# Side-chain changes in a nanobody against a PA14 domain-containing protein

The nanobody covers a largely helical patch and a neighbouring loop on a PA14 domain-containing protein from Peronosporaceae. Every structure and binding effect here is computed, not measured.

Target sequence: MRSTFLSALAVAALSLDCVSAHGYISDPAASFLDTSKKTSYVKTITADVNAAFQGQNWGWGGEAAVAAFTATFPNTGYASLRAMLDQQVSDCGNTRTDVSPVDVAGKTSMKWQNDDEHVGFVASHHGPCEIWLDDIMVGHQSDCVAAYGSGYPASVNVDFSQCKHSCTLRFYWLALHEPNWQIYKQCVPLTNKATRTLRLA

Starting nanobody: EVQLVESGGGLVKPGGSLRLSCAASGFTISSNYNFWFRQAPGKEREFVSAIDAGGSTLYADSVKGRFTISRDNAKNSLYLQMNSLRAEDTAVYYCVTVDSTGLREFSYWGQGTLVTVSS

Structure prediction before any mutation:
Amino acid sequence: MRSTFLSALAVAALSLDCVSAHGYISDPAASFLDTSKKTSYVKTITADVNAAFQGQNWGWGGEAAVAAFTATFPNTGYASLRAMLDQQVSDCGNTRTDVSPVDVAGKTSMKWQNDDEHVGFVASHHGPCEIWLDDIMVGHQSDCVAAYGSGYPASVNVDFSQCKHSCTLRFYWLALHEPNWQIYKQCVPLTNKATRTLRLA
Amino acid sequence: EVQLVESGGGLVKPGGSLRLSCAASGFTISSNYNFWFRQAPGKEREFVSAIDAGGSTLYADSVKGRFTISRDNAKNSLYLQMNSLRAEDTAVYYCVTVDSTGLREFSYWGQGTLVTVSS
Repeated sequence: MRSTFLSALAVAALSLDCVSAHGYISDPAASFLDTSKKTSYVKTITADVNAAFQGQNWGWGGEAAVAAFTATFPNTGYASLRAMLDQQVSDCGNTRTDVSPVDVAGKTSMKWQNDDEHVGFVASHHGPCEIWLDDIMVGHQSDCVAAYGSGYPASVNVDFSQCKHSCTLRFYWLALHEPNWQIYKQCVPLTNKATRTLRLA
Repeated sequence: EVQLVESGGGLVKPGGSLRLSCAASGFTISSNYNFWFRQAPGKEREFVSAIDAGGSTLYADSVKGRFTISRDNAKNSLYLQMNSLRAEDTAVYYCVTVDSTGLREFSYWGQGTLVTVSS
């Protein structure tokens, strides 16, 4: 009787793994090519993508993997996480930039969330992230789970004044919880109507 | 020139203790992430411990409770106190610093110090 009950709980846990990917930009709201995959990573990679990551044990995941990544990444020759991840995902993945831009006048943060799990950053998915407005990096963290947490939604401070009239927000997150690293890349076309009012003079 | 020089390795019996030191020159370690890594013969390099600029520490599960990372900012040095040593702790230990004070991060690795835990 008890083993049958435990088997049912194990099936429920596997169902969660099959359903959830790990988050999306809810504000400024991203638009998706496939809304059923809005929380999905766009690609997996391994340490084989760069010689600097090789010869290192990546099997522990969690904060240990973040520490190893942080210690190793400067030896890769990439100027930024974006520079590495754009070589793997050259477009905006499942997010659209061919839609009406979102006005960020008065906004001070980006919101990240997973609605099915009712969290911001999923706690198991330690890894670095970056936020860019066009070619200006406006946020970088060695571990976005540690920095922003699992509250629903996660609130990521962004200085949107770097978006003068229009720009594209690009968010990058590399989850290191297992050796098949998950790339999250999402883009949002933006307008900043606060800067447009300066043009009326 | 940036240098990291490890010392304090040697031969020790199981259950013994060693203290590793890492003297930094050409930069200030207090503003950086500082790490110990190790590589056993025939194995991949693995994370041991870290300390951030604020003094928060992290340990691999295999060393938690036995090893202690510390930093002496006045001596610009990083330390690893290793207690209750086991044969599986035999490895070359590397001091690592990530300097993120500029526009770009740089990672510096020492040449390593050998710890042998043997009867």

Numbering is sequential along each chain. The binder's F35, F37, V98 and W109 gather around the target's helical A71, while its framework residues E44 and R45 meet the target loop at G55–N57. Each mutant is made from the incumbent, the best binder so far.

## F35→H + V98→D

The binder's F35, in CDR1, lies against target A67, T70 and A71, and its V98, in CDR3, also meets A71. This mutant's predicted affinity is far lower than that of the start, which remains the incumbent. It cannot be placed reliably on the target. Burying polar groups against alanine methyls is probably costly, though either change could be responsible.

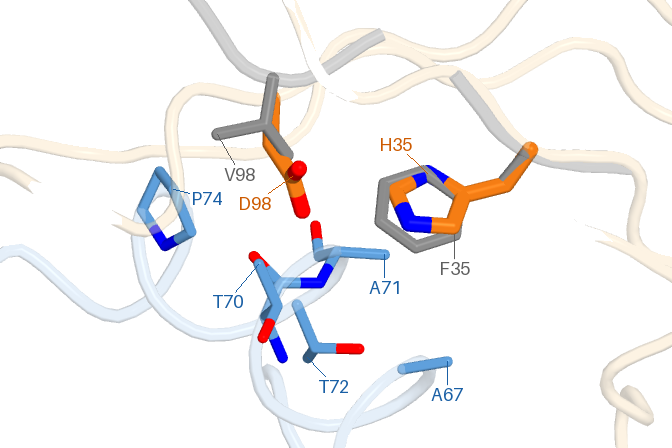
F35→H + V98→D laid onto the earlier pose, with old side chains gray, new ones orange, and target A67, T70, A71, T72 and P74 blue. Each close-up shows one of several predicted models, with close polar atoms joined by dashes; the discussion ignores those that don't recur across predictions.

## V96→L

V96, at the base of CDR3, only grazes target A71. Under V96→L, the interface is predicted to become far weaker, so valine stays. No dependable binding geometry emerges, perhaps because the longer leucine crowds the binder residues around that alanine.

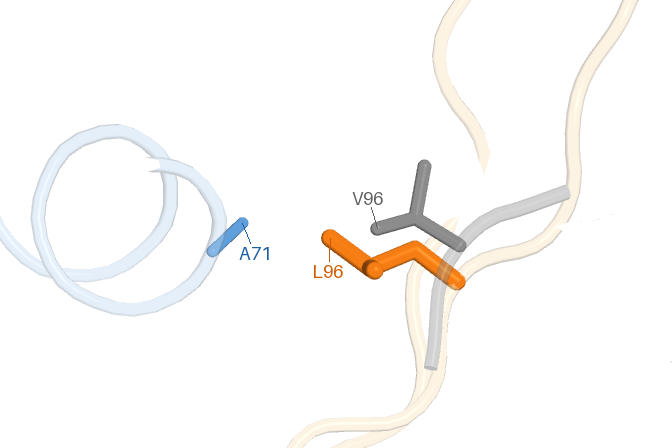
V96→L beside target A71.

## F106→V + S107→T

In CDR3, F106 brushes target P74, while S107 rests on that proline and hydrogen-bonds to the target backbone at A71. The mutant's computed affinity decreases sharply, and neither change is kept. Its placement is uncertain. Threonine retains a hydroxyl, but its added methyl may not fit, and losing the neighbouring ring could also matter.

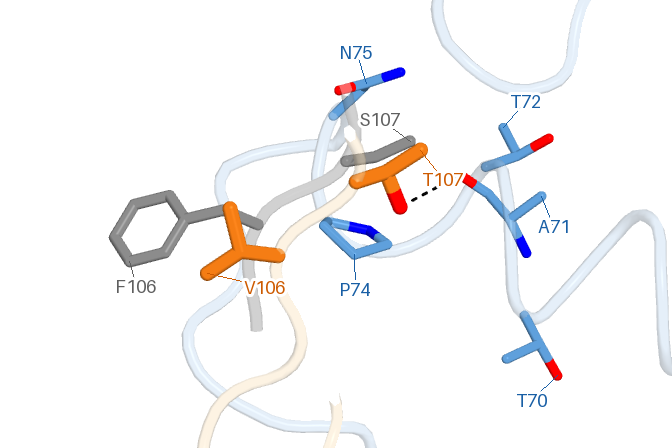
F106→V + S107→T with target T70, A71, T72, P74 and N75.

## D99→T + F106→Y

The binder's D99 has no stable contact with the target, and its F106 just reaches target P74. With both changes engineered in, the target is predicted to find the nanobody a far tighter partner, and this mutant becomes the incumbent. T99 still makes no lasting contact and Y106 only skims P74, so the contacts do not explain the gain.

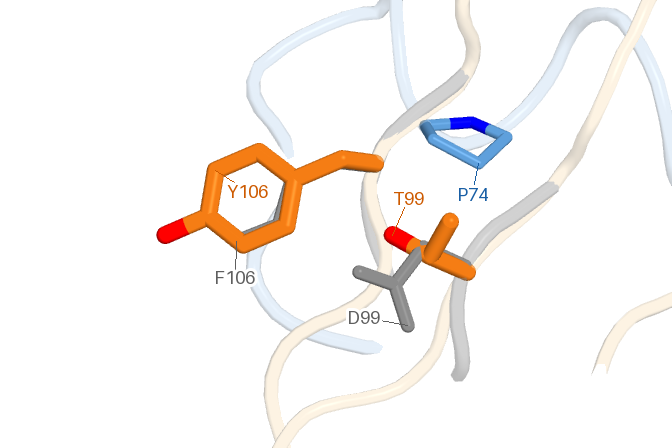
D99→T + F106→Y with target P74.

## S107→N

The incumbent's S107 bonds to the backbone of target A71 and sits against P74. If asparagine is introduced, the predicted verdict for binding is severe impairment, so serine stays. The model settles on no trustworthy arrangement. An amide can also hydrogen-bond, but its extra bulk may be awkward so near the helix.

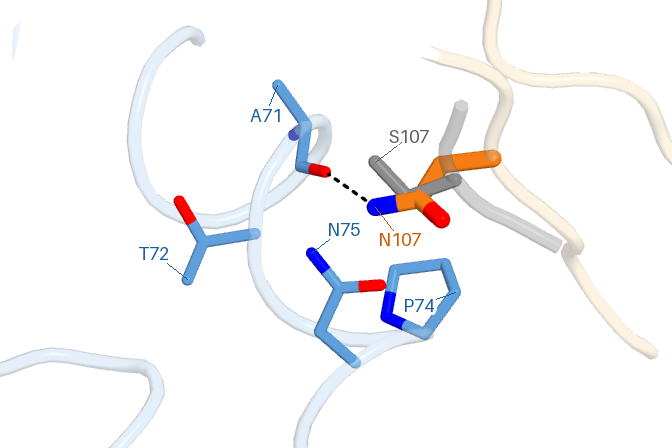
S107→N with target A71, T72, P74 and N75.

## F35→M + S107→T

The binder's F35 covers target A67, T70 and A71, and its S107 engages A71 and P74. Predicted affinity for this mutant is far lower than for the incumbent, which stands. The bound orientation is unresolved. Both mutants containing T107 fare badly, casting suspicion on it, but neither separates it from its companion change.

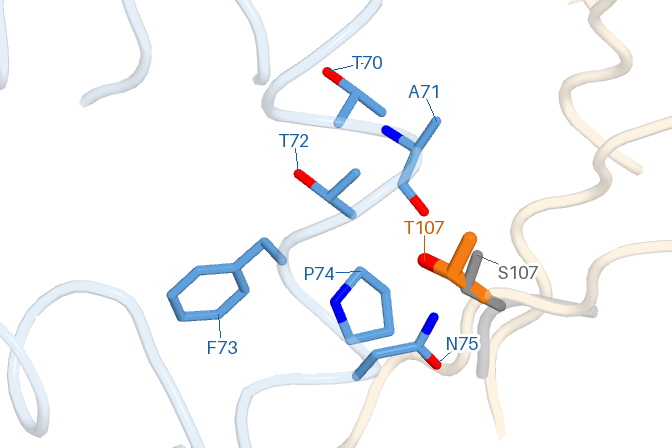
S107→T laid onto the earlier pose, with target T70 through N75.

## S107→H

Here histidine replaces the binder's serine beside target A71 and P74. Under S107→H, the modelled interface becomes much weaker, and the incumbent is retained. There is no credible complex to inspect, but an imidazole ring plausibly needs more room than the target backbone allows.

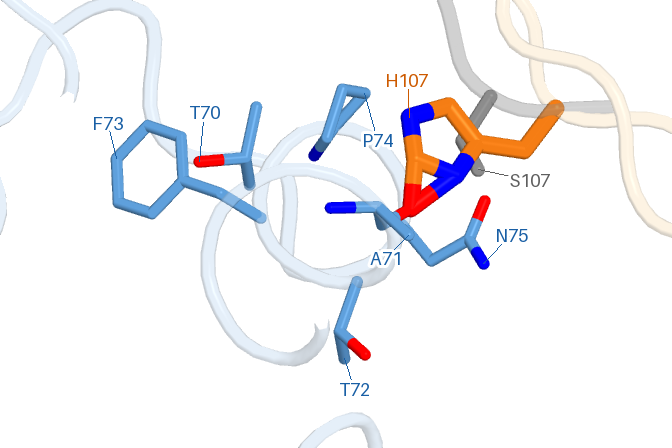
S107→H with target T70 through N75.

## S107→V

Valine removes the binder's hydroxyl at position 107, where serine meets target P74 and the A71 backbone. The mutant's predicted affinity drops steeply, and the change is discarded. Its position on the target is unclear. A branched hydrocarbon side chain offers no hydrogen bond and probably adds crowding.

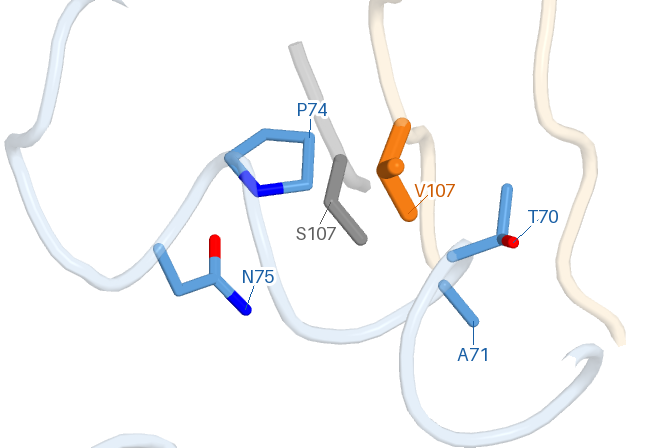
S107→V with target T70, A71, P74 and N75.

## I29→L + Y33→K

In CDR1, I29 makes no persistent target contact, while Y33 leans on target T70. With these changes, the target is expected to find the nanobody a looser partner, so the incumbent holds. K33 hydrogen-bonds to target S142, but the T70 packing disappears, as does that of binder F37 against target Q56. The new bond may not repay those losses, although L29 could also contribute.

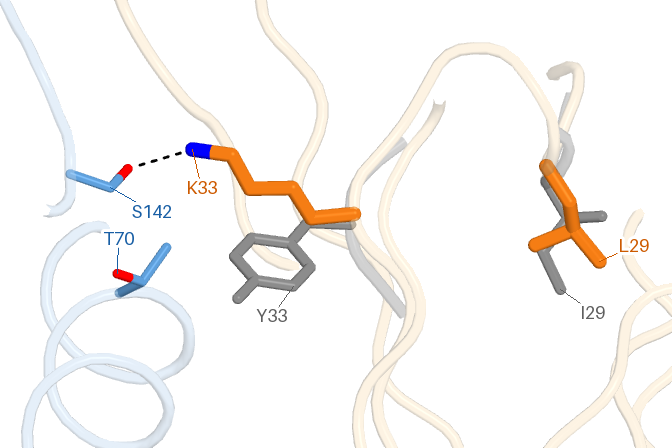
I29→L + Y33→K with target T70 and S142.

## L58→E + S107→P

L58, in CDR2, lies against target E63, and binder S107 contacts target A71 and P74. If this pair is introduced, the computed verdict is a large impairment of binding, and both are dropped. No convincing docked structure results. Glutamate could repel target E63, while proline removes the hydroxyl and constrains the CDR3 backbone; either might suffice.

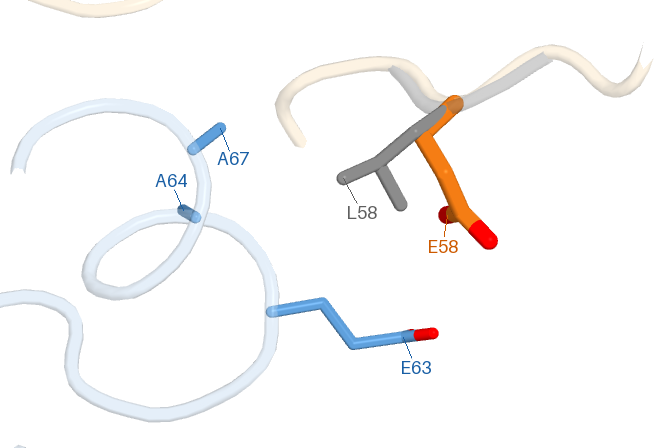
L58→E laid onto the earlier pose, with target E63, A64 and A67.

## Y106→F

The binder's Y106 lightly touches target P74, and this change restores the starting phenylalanine. Predicted affinity is higher than the incumbent's, so this mutant takes over. F106 makes the same glancing contact, leaving the preference unexplained. The new incumbent differs from the start only by D99→T, which assigns the earlier gain to that change, perhaps through an effect on CDR3 conformation or charge.

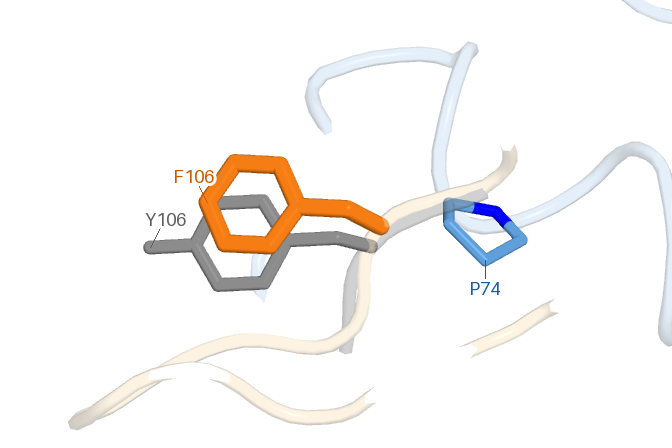
Y106→F beside target P74.

## F35→L + D52→R

The binder's F35 spans target A67, T70 and A71, whereas D52, in CDR2, has no regular partner on the target. Under these changes, the interface is predicted to become stronger, and both are carried forward. L35 keeps the two alanines but gives up T70, and R52 just reaches target E63. Leucine preserves the nonpolar contact, and replacing an acid with a base near E63 may help electrostatically, but the contributions cannot be separated.

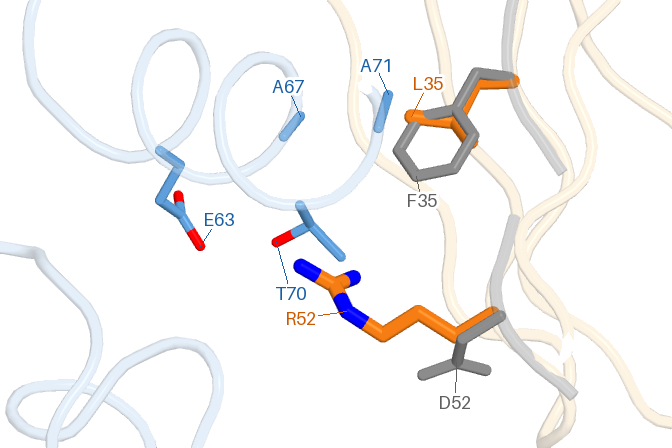
F35→L + D52→R with target E63, A67, T70 and A71.

## E105→A + S107→F

The incumbent's E105 grazes target P74 and H140, and its S107 still holds A71 and P74. The mutant's computed affinity decreases greatly, so it is set aside. It finds no well-defined seat on the target. A phenyl ring is probably too large for the serine site, though the lost glutamate may play a part.

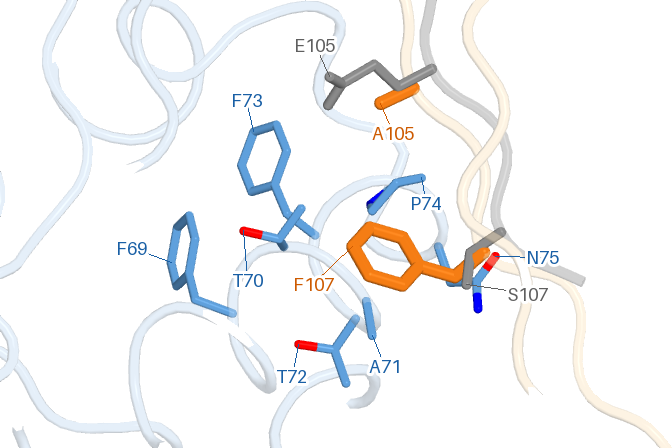
E105→A + S107→F laid onto the earlier pose, with target F69 through N75.

## R52→N + S107→N

The binder's R52 brushes target E63, while its S107 meets target P74 and the A71 backbone. With asparagine at both positions, the target is predicted to find the nanobody a far looser partner, and the incumbent remains.

N52 has no consistent target contact. N107 keeps both of serine's interactions and adds a hydrogen bond to target N75. At the target loop, binder E44 gains a bond to the N57 backbone, but target Q56 loses its hydrogen bonds with binder R45 and its packing with binder F37. Accommodating asparagine may shift the binder at the loop's expense. That fits the result for S107→N alone, although R52→N could add to the cost.

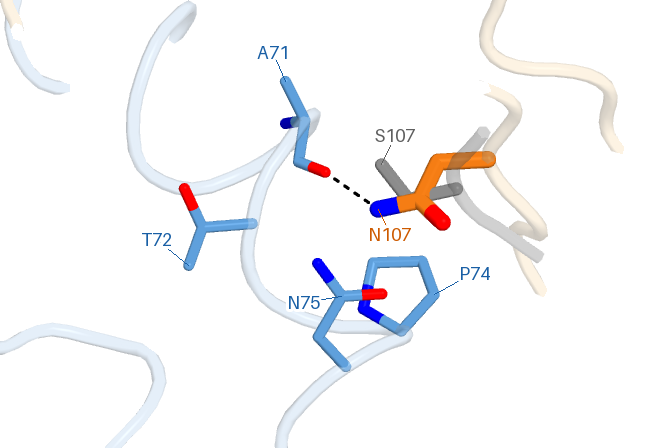
S107→N with target A71, T72, P74 and N75.

## Y33→I + V98→H

The incumbent's Y33 rests on target T70, and its V98 on T70 and A71. If both changes are introduced, the predicted verdict is heavily impaired binding, and neither is adopted. The modelled complex is too uncertain to read. As with aspartate, a polar residue at position 98 may suit this methyl-rich surface poorly, but removing the tyrosine ring confounds the comparison.

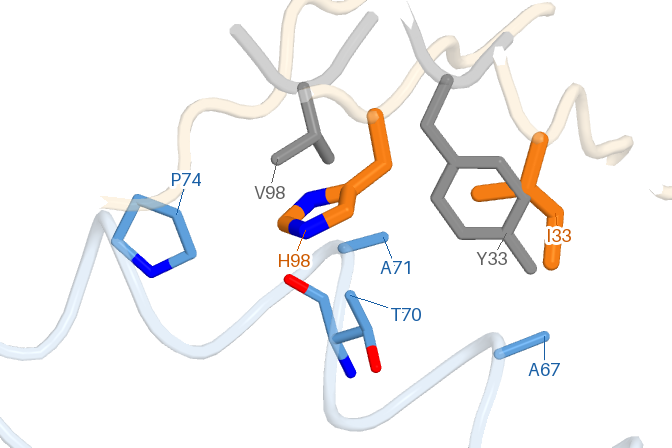
Y33→I + V98→H with target A67, T70, A71 and P74.

## F35→L + D52→R + D99→T

The best design overall carries these three changes. It is predicted to bind far better than the start, with a confidently modelled interface.

Final nanobody: EVQLVESGGGLVKPGGSLRLSCAASGFTISSNYNLWFRQAPGKEREFVSAIRAGGSTLYADSVKGRFTISRDNAKNSLYLQMNSLRAEDTAVYYCVTVTSTGLREFSYWGQGTLVTVSS

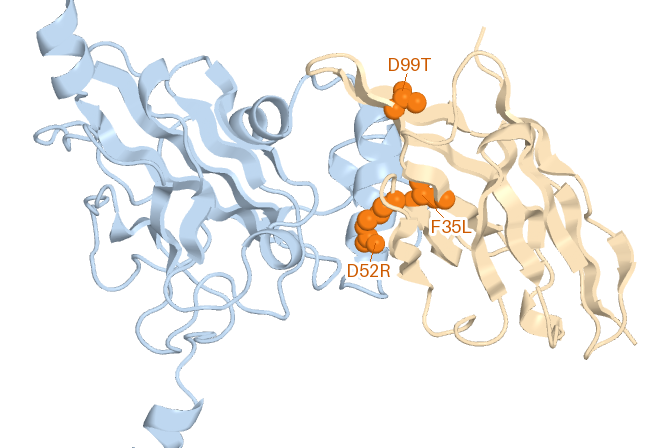
The final complex, with the target pale blue, the binder pale orange and the side chains that differ from the start as orange spheres.

The predictions favor nonpolar cover for the target's A64, A67, T70 and A71, supplied by the binder's Y33, L35, F37, F47, V98 and W109. Binder L58 adds packing against target E63, and binder L103 against target M137. The target's G55–N57 loop is held by packing from binder E44 and hydrogen bonds from binder R45, neither of which is varied here.

On the binder, the predictions also favor a small serine at 107 to bond with the target backbone, threonine over aspartate at 99, phenylalanine over tyrosine at 106, and L35 together with R52. They argue against leucine at 96 and against enlarging S107, since every mutant that replaces it fares far worse. More tentatively, because these changes come only in pairs, they discourage polar residues at 35 and 98, an acid at 58, and loss of the aromatic ring at 33.